# Nanobody design against HypA

The target was the bacterial hydrogenase maturation factor HypA.

Target sequence: MHEYSLMEDVVGAILDSLKREGVTQQGAVKEVKLKVGALDIHSSESFAQAFTSLTQGTLLEGARLDLEIVPARITCAKCGYSGDIGVGEADGHQAEPVVECPQCGEPCVVTGGRGIHPIDIIIED

Starting nanobody, numbered sequentially along the chain: DVQLVESGGGSVQAGGSLRLSCAASGRTEELADAAWFRQAPGKEREFVVAIRLKDGSTSYADSVKGRFTISVDNAKDTVYLQMNSLKPEDTAVYYCAALYRPPRSRRLRLYWGLGTQVTVSS

Co-folded model of the target and the binder:
Amino acid sequence: MHEYSLMEDVVGAILDSLKREGVTQQGAVKEVKLKVGALDIHSSESFAQAFTSLTQGTLLEGARLDLEIVPARITCAKCGYSGDIGVGEADGHQAEPVVECPQCGEPCVVTGGRGIHPIDIIIED
Amino acid sequence: DVQLVESGGGSVQAGGSLRLSCAASGRTEELADAAWFRQAPGKEREFVVAIRLKDGSTSYADSVKGRFTISVDNAKDTVYLQMNSLKPEDTAVYYCAALYRPPRSRRLRLYWGLGTQVTVSS
């Protein structure tokens, strides 16, 4: 749940991959497309700001971050409601977070909404 | 798409050996390289080894040279990490990563696994 620490891992992995592929030109990377689970972060804005901070002085400086949030889900066993759970709408620290059904109030287990895969790196020659 | 699944982690005494596997599934024919990384508690993620799948060339971190060997079984779409002469300092979660780059593409796609725990006791 450490947004800065999670972004450190992402940035490190990208930079290592660029080095192995021989991408060394500053400004070559134009965009990073990243999917992150809604339960893995508290703020998409803070997570995106971490990208900017951690990429300064690296090959990724100036690259645009295209951040996609993968929502978690609930399905209410009592009334049949089904819906998405976004960033900050459940406690991602819990292995099985629970929220109240917005339709009937029944406690529902939150599923999905975790992980960062895959990462797209867009470069220009 | 590609999925990566690591296996082979566990506990071993110092001086022992383990073999990690990274099985790739899905559209694996255009993967350009595979790599292993590791992260010990409270430390930054560390590069361990990479292999270029086209020609088999390898690059090892200095800390593992001579002790670790990466290999590939193309028939099984699996990358292995043979770890010999293990030290307590090798204790970490080991992650497999693979880079997808089709020919003439301006897009790289990085896949990584969930990791497998390696514990080396003295």
């Amino acid at each position: 749940m450490h947004e800065y620490s999670l972004m450190e891992d992402v940035v490190g992995a990208i930079l290592d991959s660029l080095k192995r592929e021989g991408v060394t030109q500053q400004g070559a990377v134009k965009e990073v497309k990243l999917k992150v689970g809604a339960l893995d972060i508290h703020s998409s804005e803070s997570f995106a700001q971490a990208f900017t901070s951690l990429t300064q002085g690296t090959l990724l400086e100036g690259a645009r971050l295209d951040l996609e949030i993968v929502p978690a889900r609930i399905t209410c066993a009592k009334c049949g409601y089904s819906g998405d759970i976004g960033v900050g709408e459940a406690d991602g620290h819990q292995a099985e977070p629970v929220v109240e059904c917005p339709q009937c109030g029944e406690p529902c287990v939150v599923t999905g909404g975790r992980g960062i895969h895959p990462i797209d790196i867009i470069i220009e020659d | 798409d590609v999925q990566l699944v690591e296996s082979g982690g566990g506990s071993v005494q110092a001086g022992g050996s383990l073999r990690l596997s990274c099985a790739a599934s899905g559209r694996t024919e255009e993967l350009a390289d595979a790599a292993w990384f590791r992260q010990a508690p409270g430390k930054e993620r560390e590069f361990v080894v990479a292999i270029r799948l086209k020609d088999g060339s390898t690059s090892y971190a200095d800390s593992v040279k001579g002790r670790f060997t990466i290999s590939v079984d193309n028939a099984k779409d699996t990358v292995y990490l043979q770890m010999n002469s293990l030290k307590p300092e090798d204790t970490a979660v080991y992650y497999c990563a693979a880079l997808y780059r089709p020919p003439r593409s301006r897009r790289l796609r990085l896949y990584w696994g969930l990791g497998t725990q390696v514990t080396v006791s003295s």

All structures and binding effects described here were computed, and however plausible they look, none was measured.

## 1. L110E

L110E in CDR3 was predicted to impair binding severely relative to the starting design. The binder's L110 had packed against target A13 and I119, and its backbone had hydrogen-bonded to that of I119. The variant could not be placed reliably on the target, probably because a carboxylate is costly to bury against nonpolar residues. The starting design remained the running best.

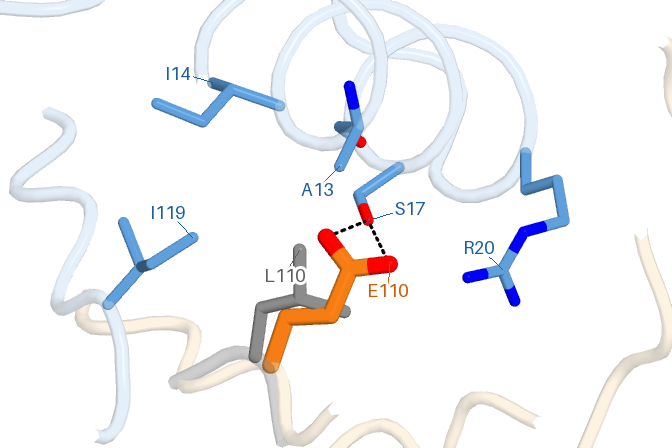
L110E near target A13, I14, S17, R20 and I119, with the old side chain in gray, the new one in orange and target residues in blue. These views use one predicted model apiece and draw its polar contacts as dashes; the text counts only contacts that most of the models share.

## 2. L110I

With L110I, computed binding went down, and the mutation was dropped. No dependable pose showed what became of the leucine's contacts with target A13 and I119. Isoleucine is just as large and nonpolar but branches closer to the backbone, which suggests that this site is sensitive to shape as well as hydrophobicity.

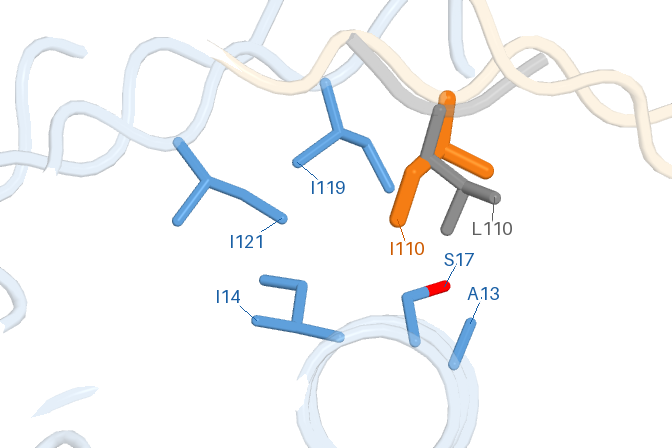
L110I beside target A13, I14, S17, I119 and I121.

## 3. R109K

R109K in CDR3 left predicted binding about the same. The arginine had rested on target P118 and formed a salt bridge with D120, whereas the lysine only packed against D120. Elsewhere, binder R106 gained contact with target D125 and binder L108 with target I123. These gains, along with the retained positive charge, may have offset the losses. The running best kept R109.

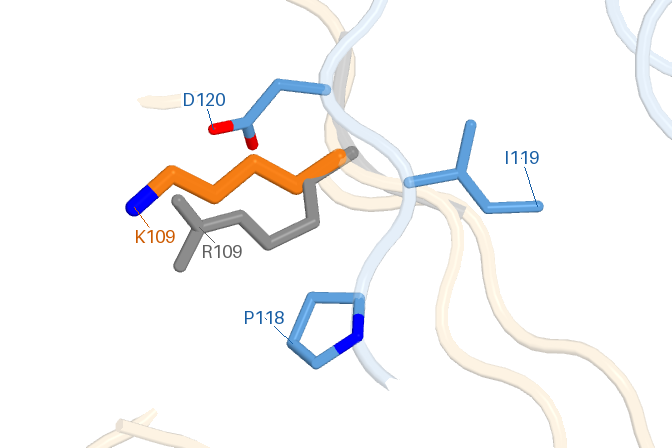
R109K with target P118, I119 and D120.

## 4. L99G

The CDR3 variant L99G underperformed the running best in silico and was discarded. L99 had lain against S17 and E21 on a target helix, and without it the modelled pose became uncertain. Glycine leaves no side chain to cover that surface and also loosens the backbone, and either effect could have contributed.

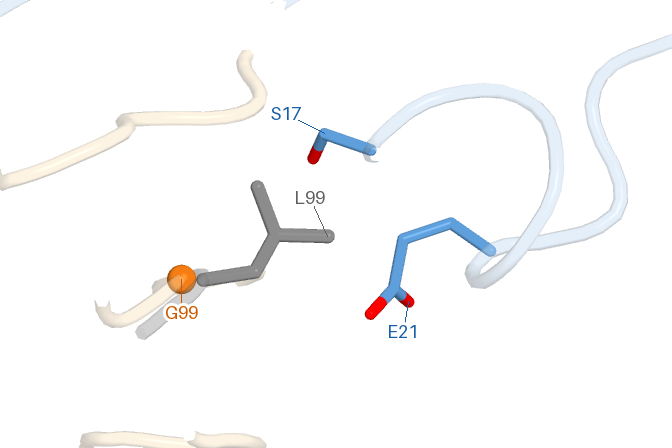
L99G next to target S17 and E21.

## 5. L110K

The modelled interaction got weaker with L110K, so leucine was retained. The original packing on target A13 and I119 gave way to a complex with no well-defined arrangement. Lysine has a long aliphatic stem, but its charged tip presumably suits this nonpolar patch poorly. With both charges and an isomer disfavored, the site appeared to prefer leucine's particular nonpolar shape.

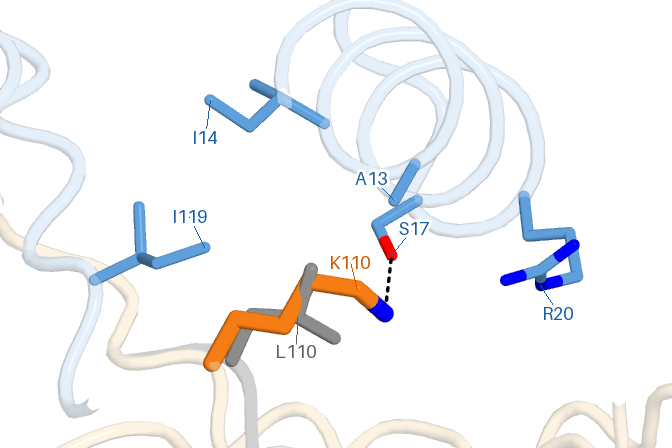
L110K among target A13, I14, S17, R20 and I119.

## 6. R109A

R109A scored far below the running best in the predictions and was not kept. Alanine cannot reproduce the arginine's salt bridge to target D120 and offers little surface to P118, and no trustworthy pose emerged. Since lysine had been tolerated without a salt bridge, the likely requirement was a long or positively charged side chain, more than that specific bond.

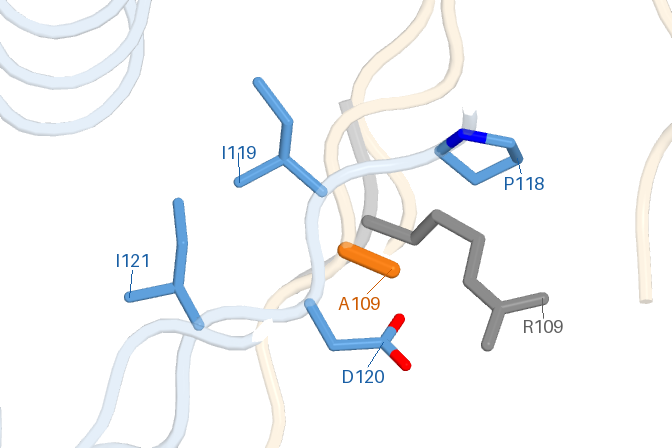
R109A alongside target P118, I119, D120 and I121.

## 7. R106K

Computed binding was essentially unchanged by R106K in CDR3. The arginine had held the target through a backbone-to-backbone hydrogen bond with I123, and the lysine made the same bond. A main-chain contact can survive a similar side chain, which probably explains the neutral result. The starting design stayed the running best.

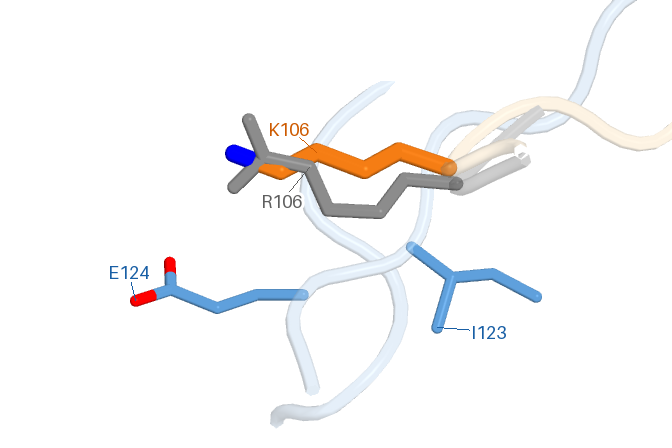
R106K close to target I123 and E124.

## 8. R101L

R101L in CDR3 was predicted to impair binding and was set aside. R101 had formed a salt bridge with target E21, which leucine cannot do, and the variant's position on the target was unresolved. The result suggests that this helical glutamate is better met by a positive partner than by a hydrocarbon side chain.

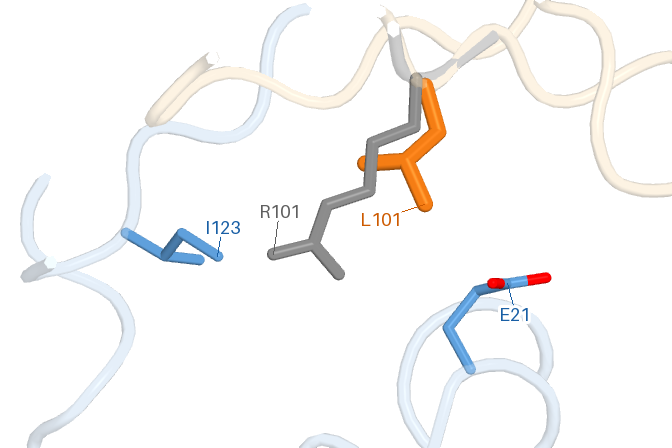
R101L with target E21 and I123.

## 9. D33N

D33N in CDR1 outperformed the starting design in silico and became the running best. The aspartate had packed on target R20 and formed a salt bridge with it, but it also sat close to the like charge of target E21. The asparagine only grazed S17, R20 and E21. Elsewhere, binder F47 began to pack on target R20, while binder L108 lost its packing on target I121.

Asparagine is nearly the same size as aspartate but neutral, so relief of the repulsion from E21 plausibly outweighed the lost salt bridge. A charge has to be judged against all its neighbors, including those it does not pair with.

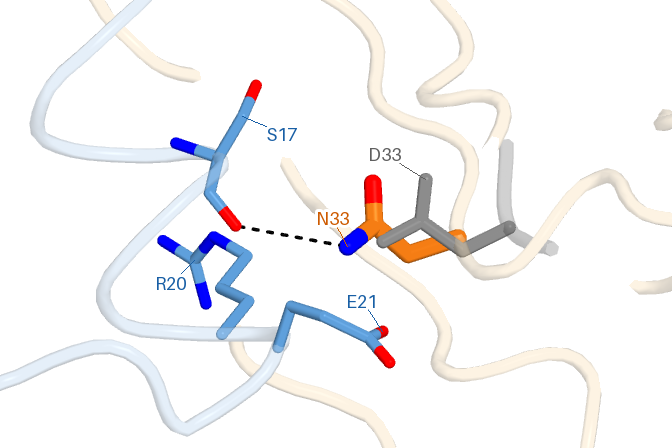
D33N facing target S17, R20 and E21.

## 10. R107G

R107G in CDR3 lowered computed binding relative to the D33N design and was not carried forward. In that design, R107 had packed on D120 and I122 of a target strand and formed a salt bridge with D120. Glycine made only marginal contact with I121, I122 and I123. Lost side-chain contact could account for the drop, as could extra flexibility between binder residues 106 and 108, both of which bonded to the target's backbone.

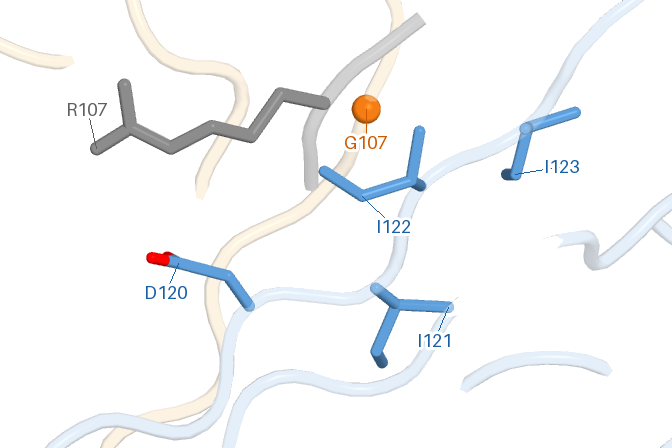
R107G along target D120, I121, I122 and I123.

## 11. L108N

The modelled interaction became much weaker with L108N in CDR3, and the running best was unchanged. L108 had shared a backbone hydrogen bond with target I121 and packed against I123. The variant yielded no reliable pose. Asparagine could in principle make the same backbone bond, so the likelier problem was a smaller, polar side chain among the target's isoleucines.

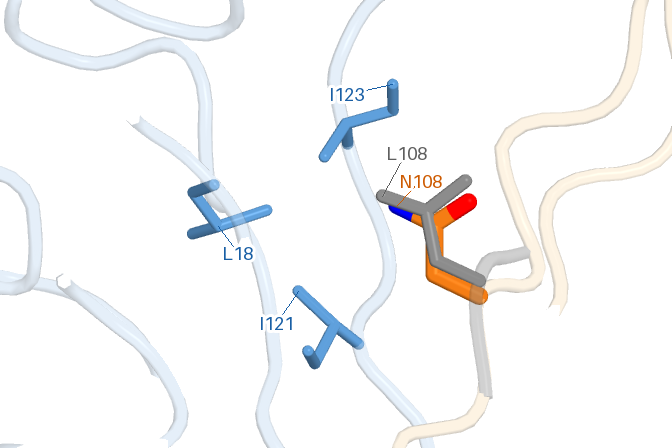
L108N laid onto the earlier design's pose, with target L18, I121 and I123.

## 12. R107T

R107T was predicted to improve binding, and the design carrying both D33N and R107T became the running best. Threonine kept the arginine's packing on target D120 and I122 but gave up the salt bridge to D120. Binder F47 also lost its packing on target R20, and binder W112 its packing on target A13.

These contact changes do not explain the gain. One possibility is that threonine, a beta-branched residue that favors extended backbones, steadied CDR3 against the target strand. That would also fit the decline seen with glycine, which is flexible and has no side chain to pack.

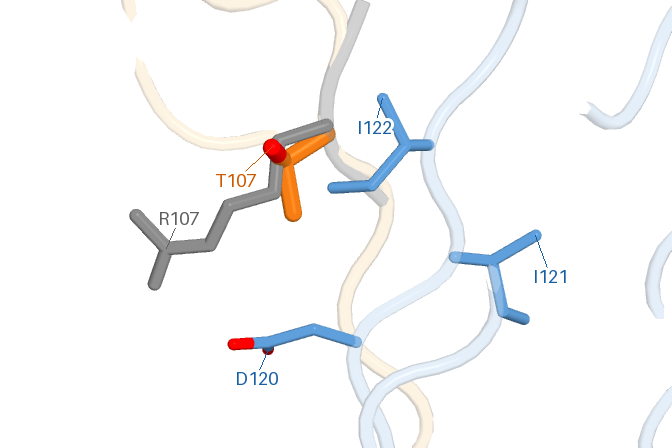
R107T against target D120, I121 and I122.

## 13. R109P

Computed binding fell sharply with R109P, which was rejected. The arginine had again been packing on target P118 and pairing with D120, and the proline variant had no credible placement. Like alanine, proline lacks both reach and charge. Its ring may also have distorted the stretch between binder L108 and L110, whose backbones bonded to the target strand.

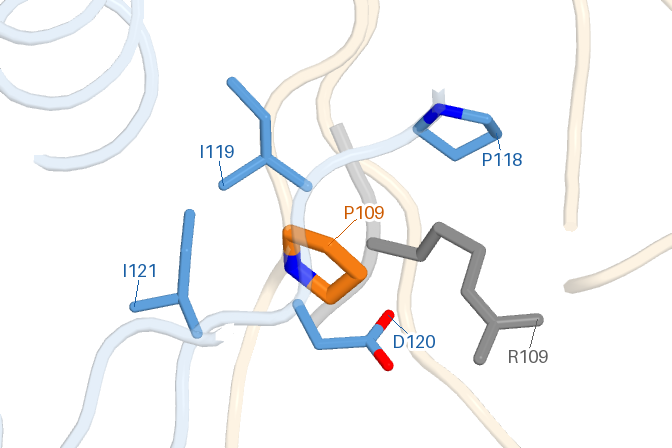
R109P superposed on the earlier design's pose, with target P118, I119, D120 and I121.

## 14. R106K

On the D33N and R107T background, R106K scored about level with the running best in the predictions. Here the arginine had packed on target D125 and formed a salt bridge with it, in addition to its backbone hydrogen bond with I123. Lysine kept only the backbone bond, which suggests that the D125 contacts added little. R106 was retained.

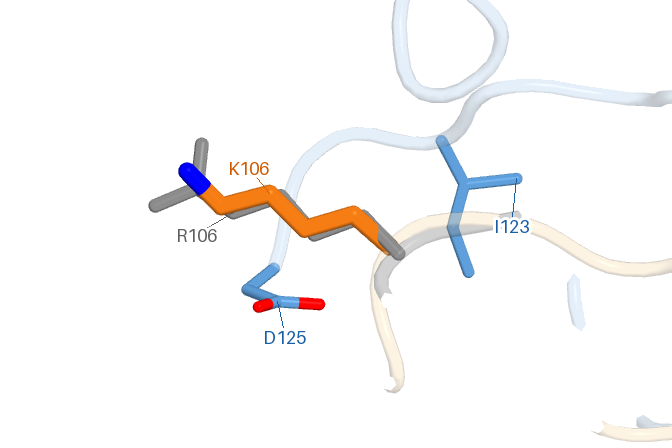
R106K near target I123 and D125.

## 15. N33L

N33L underperformed in silico, and the running best kept its asparagine. In that design, N33 had hydrogen-bonded to target E21 and to the backbone of S17 while packing on R20. Leucine packed on S17 and R20 but made neither hydrogen bond. Binder F47 regained contact with target R20, but binder W112 lost a hydrogen bond to the backbone of target H117, and binder L114 came away from target I116.

Together with D33N, this suggested that the position suits a neutral, polar side chain that can donate hydrogen bonds without repelling E21.

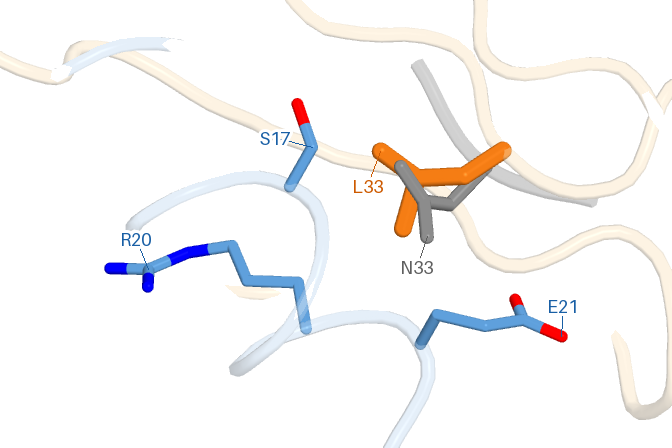
N33L beside target S17, R20 and E21.

## 16. L108E

L108E was predicted to impair binding greatly and was not adopted. The leucine had packed on target I123 and bonded to the backbone of I121, whereas the glutamate variant could not be positioned with any certainty. As with asparagine, the probable cause was a polar group in nonpolar surroundings, this time with a full charge to desolvate.

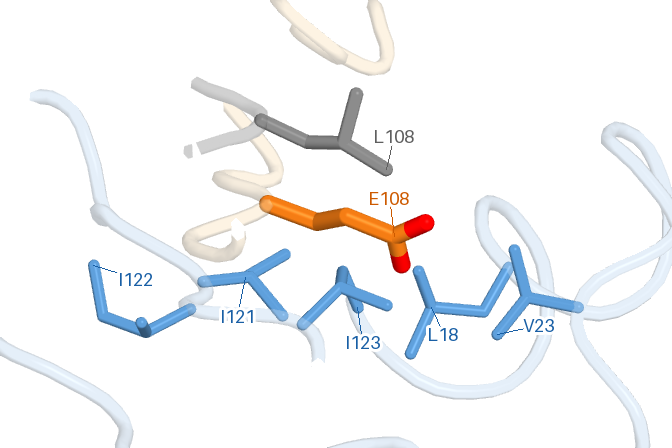
L108E overlaid on the earlier design's pose, with target L18, V23, I121, I122 and I123.

## 17. R109G

With R109G, the modelled interaction weakened drastically, so arginine stayed. Glycine removed the side chain that had reached target P118 and D120, and the predicted complex was too uncertain to interpret. Alanine, proline and glycine had all fared far worse where lysine had held level. This pointed to a need for length, positive charge or both, which these variants could not separate.

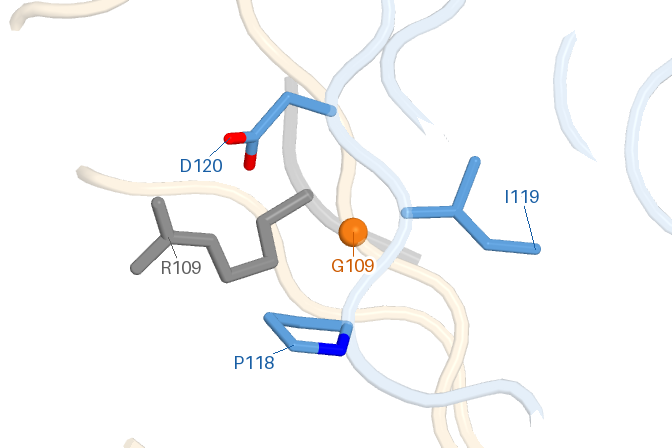
R109G next to target P118, I119 and D120.

## 18. A32H

A32H in CDR1 scored far below the running best in the predictions and was discarded. The alanine had only brushed target E21, and the histidine formed a hydrogen bond with it. Elsewhere, binder R45 gained packing on target D9, but binder E44 came close to the like-charged target E8. Binder R106 lost its salt bridge to target D125, and binder W112 lost both its packing on target I116 and its bond to the backbone of H117.

The larger side chain may have shifted the whole nanobody, so that one new local bond came at the expense of distant contacts.

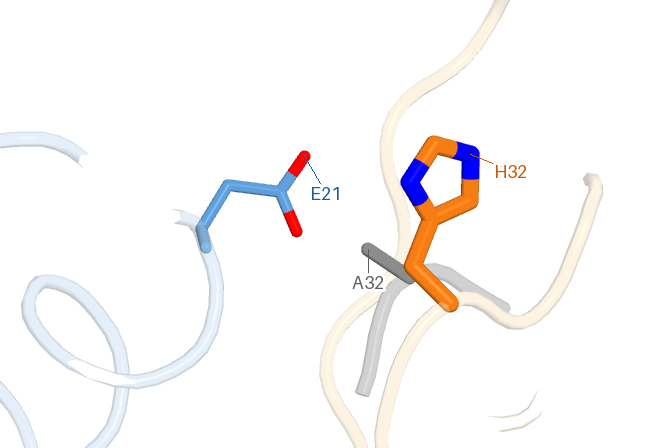
A32H with target E21.

## The overall best design

The overall best design carried D33N and R107T. It was predicted to bind far better than the starting nanobody, with moderate confidence in the modelled interface.

Final sequence: DVQLVESGGGSVQAGGSLRLSCAASGRTEELANAAWFRQAPGKEREFVVAIRLKDGSTSYADSVKGRFTISVDNAKDTVYLQMNSLKPEDTAVYYCAALYRPPRSRTLRLYWGLGTQVTVSS

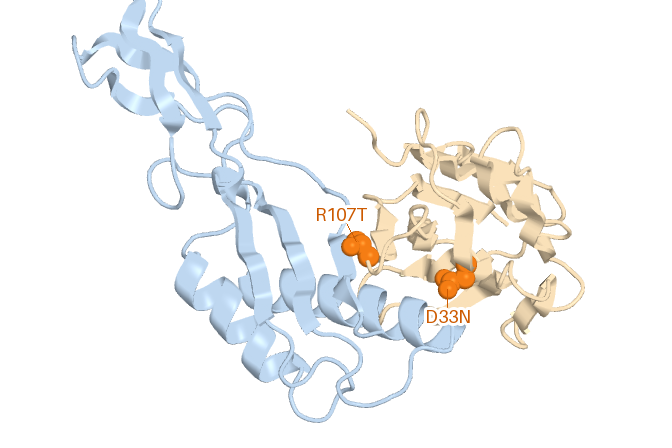
The whole final complex, with the target in pale blue, the binder in pale orange and the side chains that differ from the start as orange spheres.

## What the predictions favor for HypA

The predictions favored a CDR3 running along the target's C-terminal strand, with backbone hydrogen bonds from binder positions 106, 108 and 110 to target I123, I121 and I119. Leucine was preferred at 108, against target I123, and at 110, against A13, I14 and I119. Between them, position 109 favored a long, positive side chain near target D120. At 107, threonine on target D120 and I122 was preferred to arginine, while 106 accepted arginine or lysine.

On the target helix, the predictions favored a neutral hydrogen-bonding residue at binder position 33, facing S17, R20 and E21. They also favored L99 for packing on S17 and E21, R101 for pairing with E21, and a small residue at 32. Binder F37, A50, Y111, W112 and L114 added packing but were never varied, so their preferences remained unknown.

The changes to avoid, according to the predictions, were polar or charged residues at 108, charges or isoleucine at 110, short side chains at 109, and glycine at 99 or 107. Aspartate or leucine at 33, leucine at 101 and histidine at 32 were also disfavored. Salt bridges alone were a poor guide, since both retained mutations gave one up.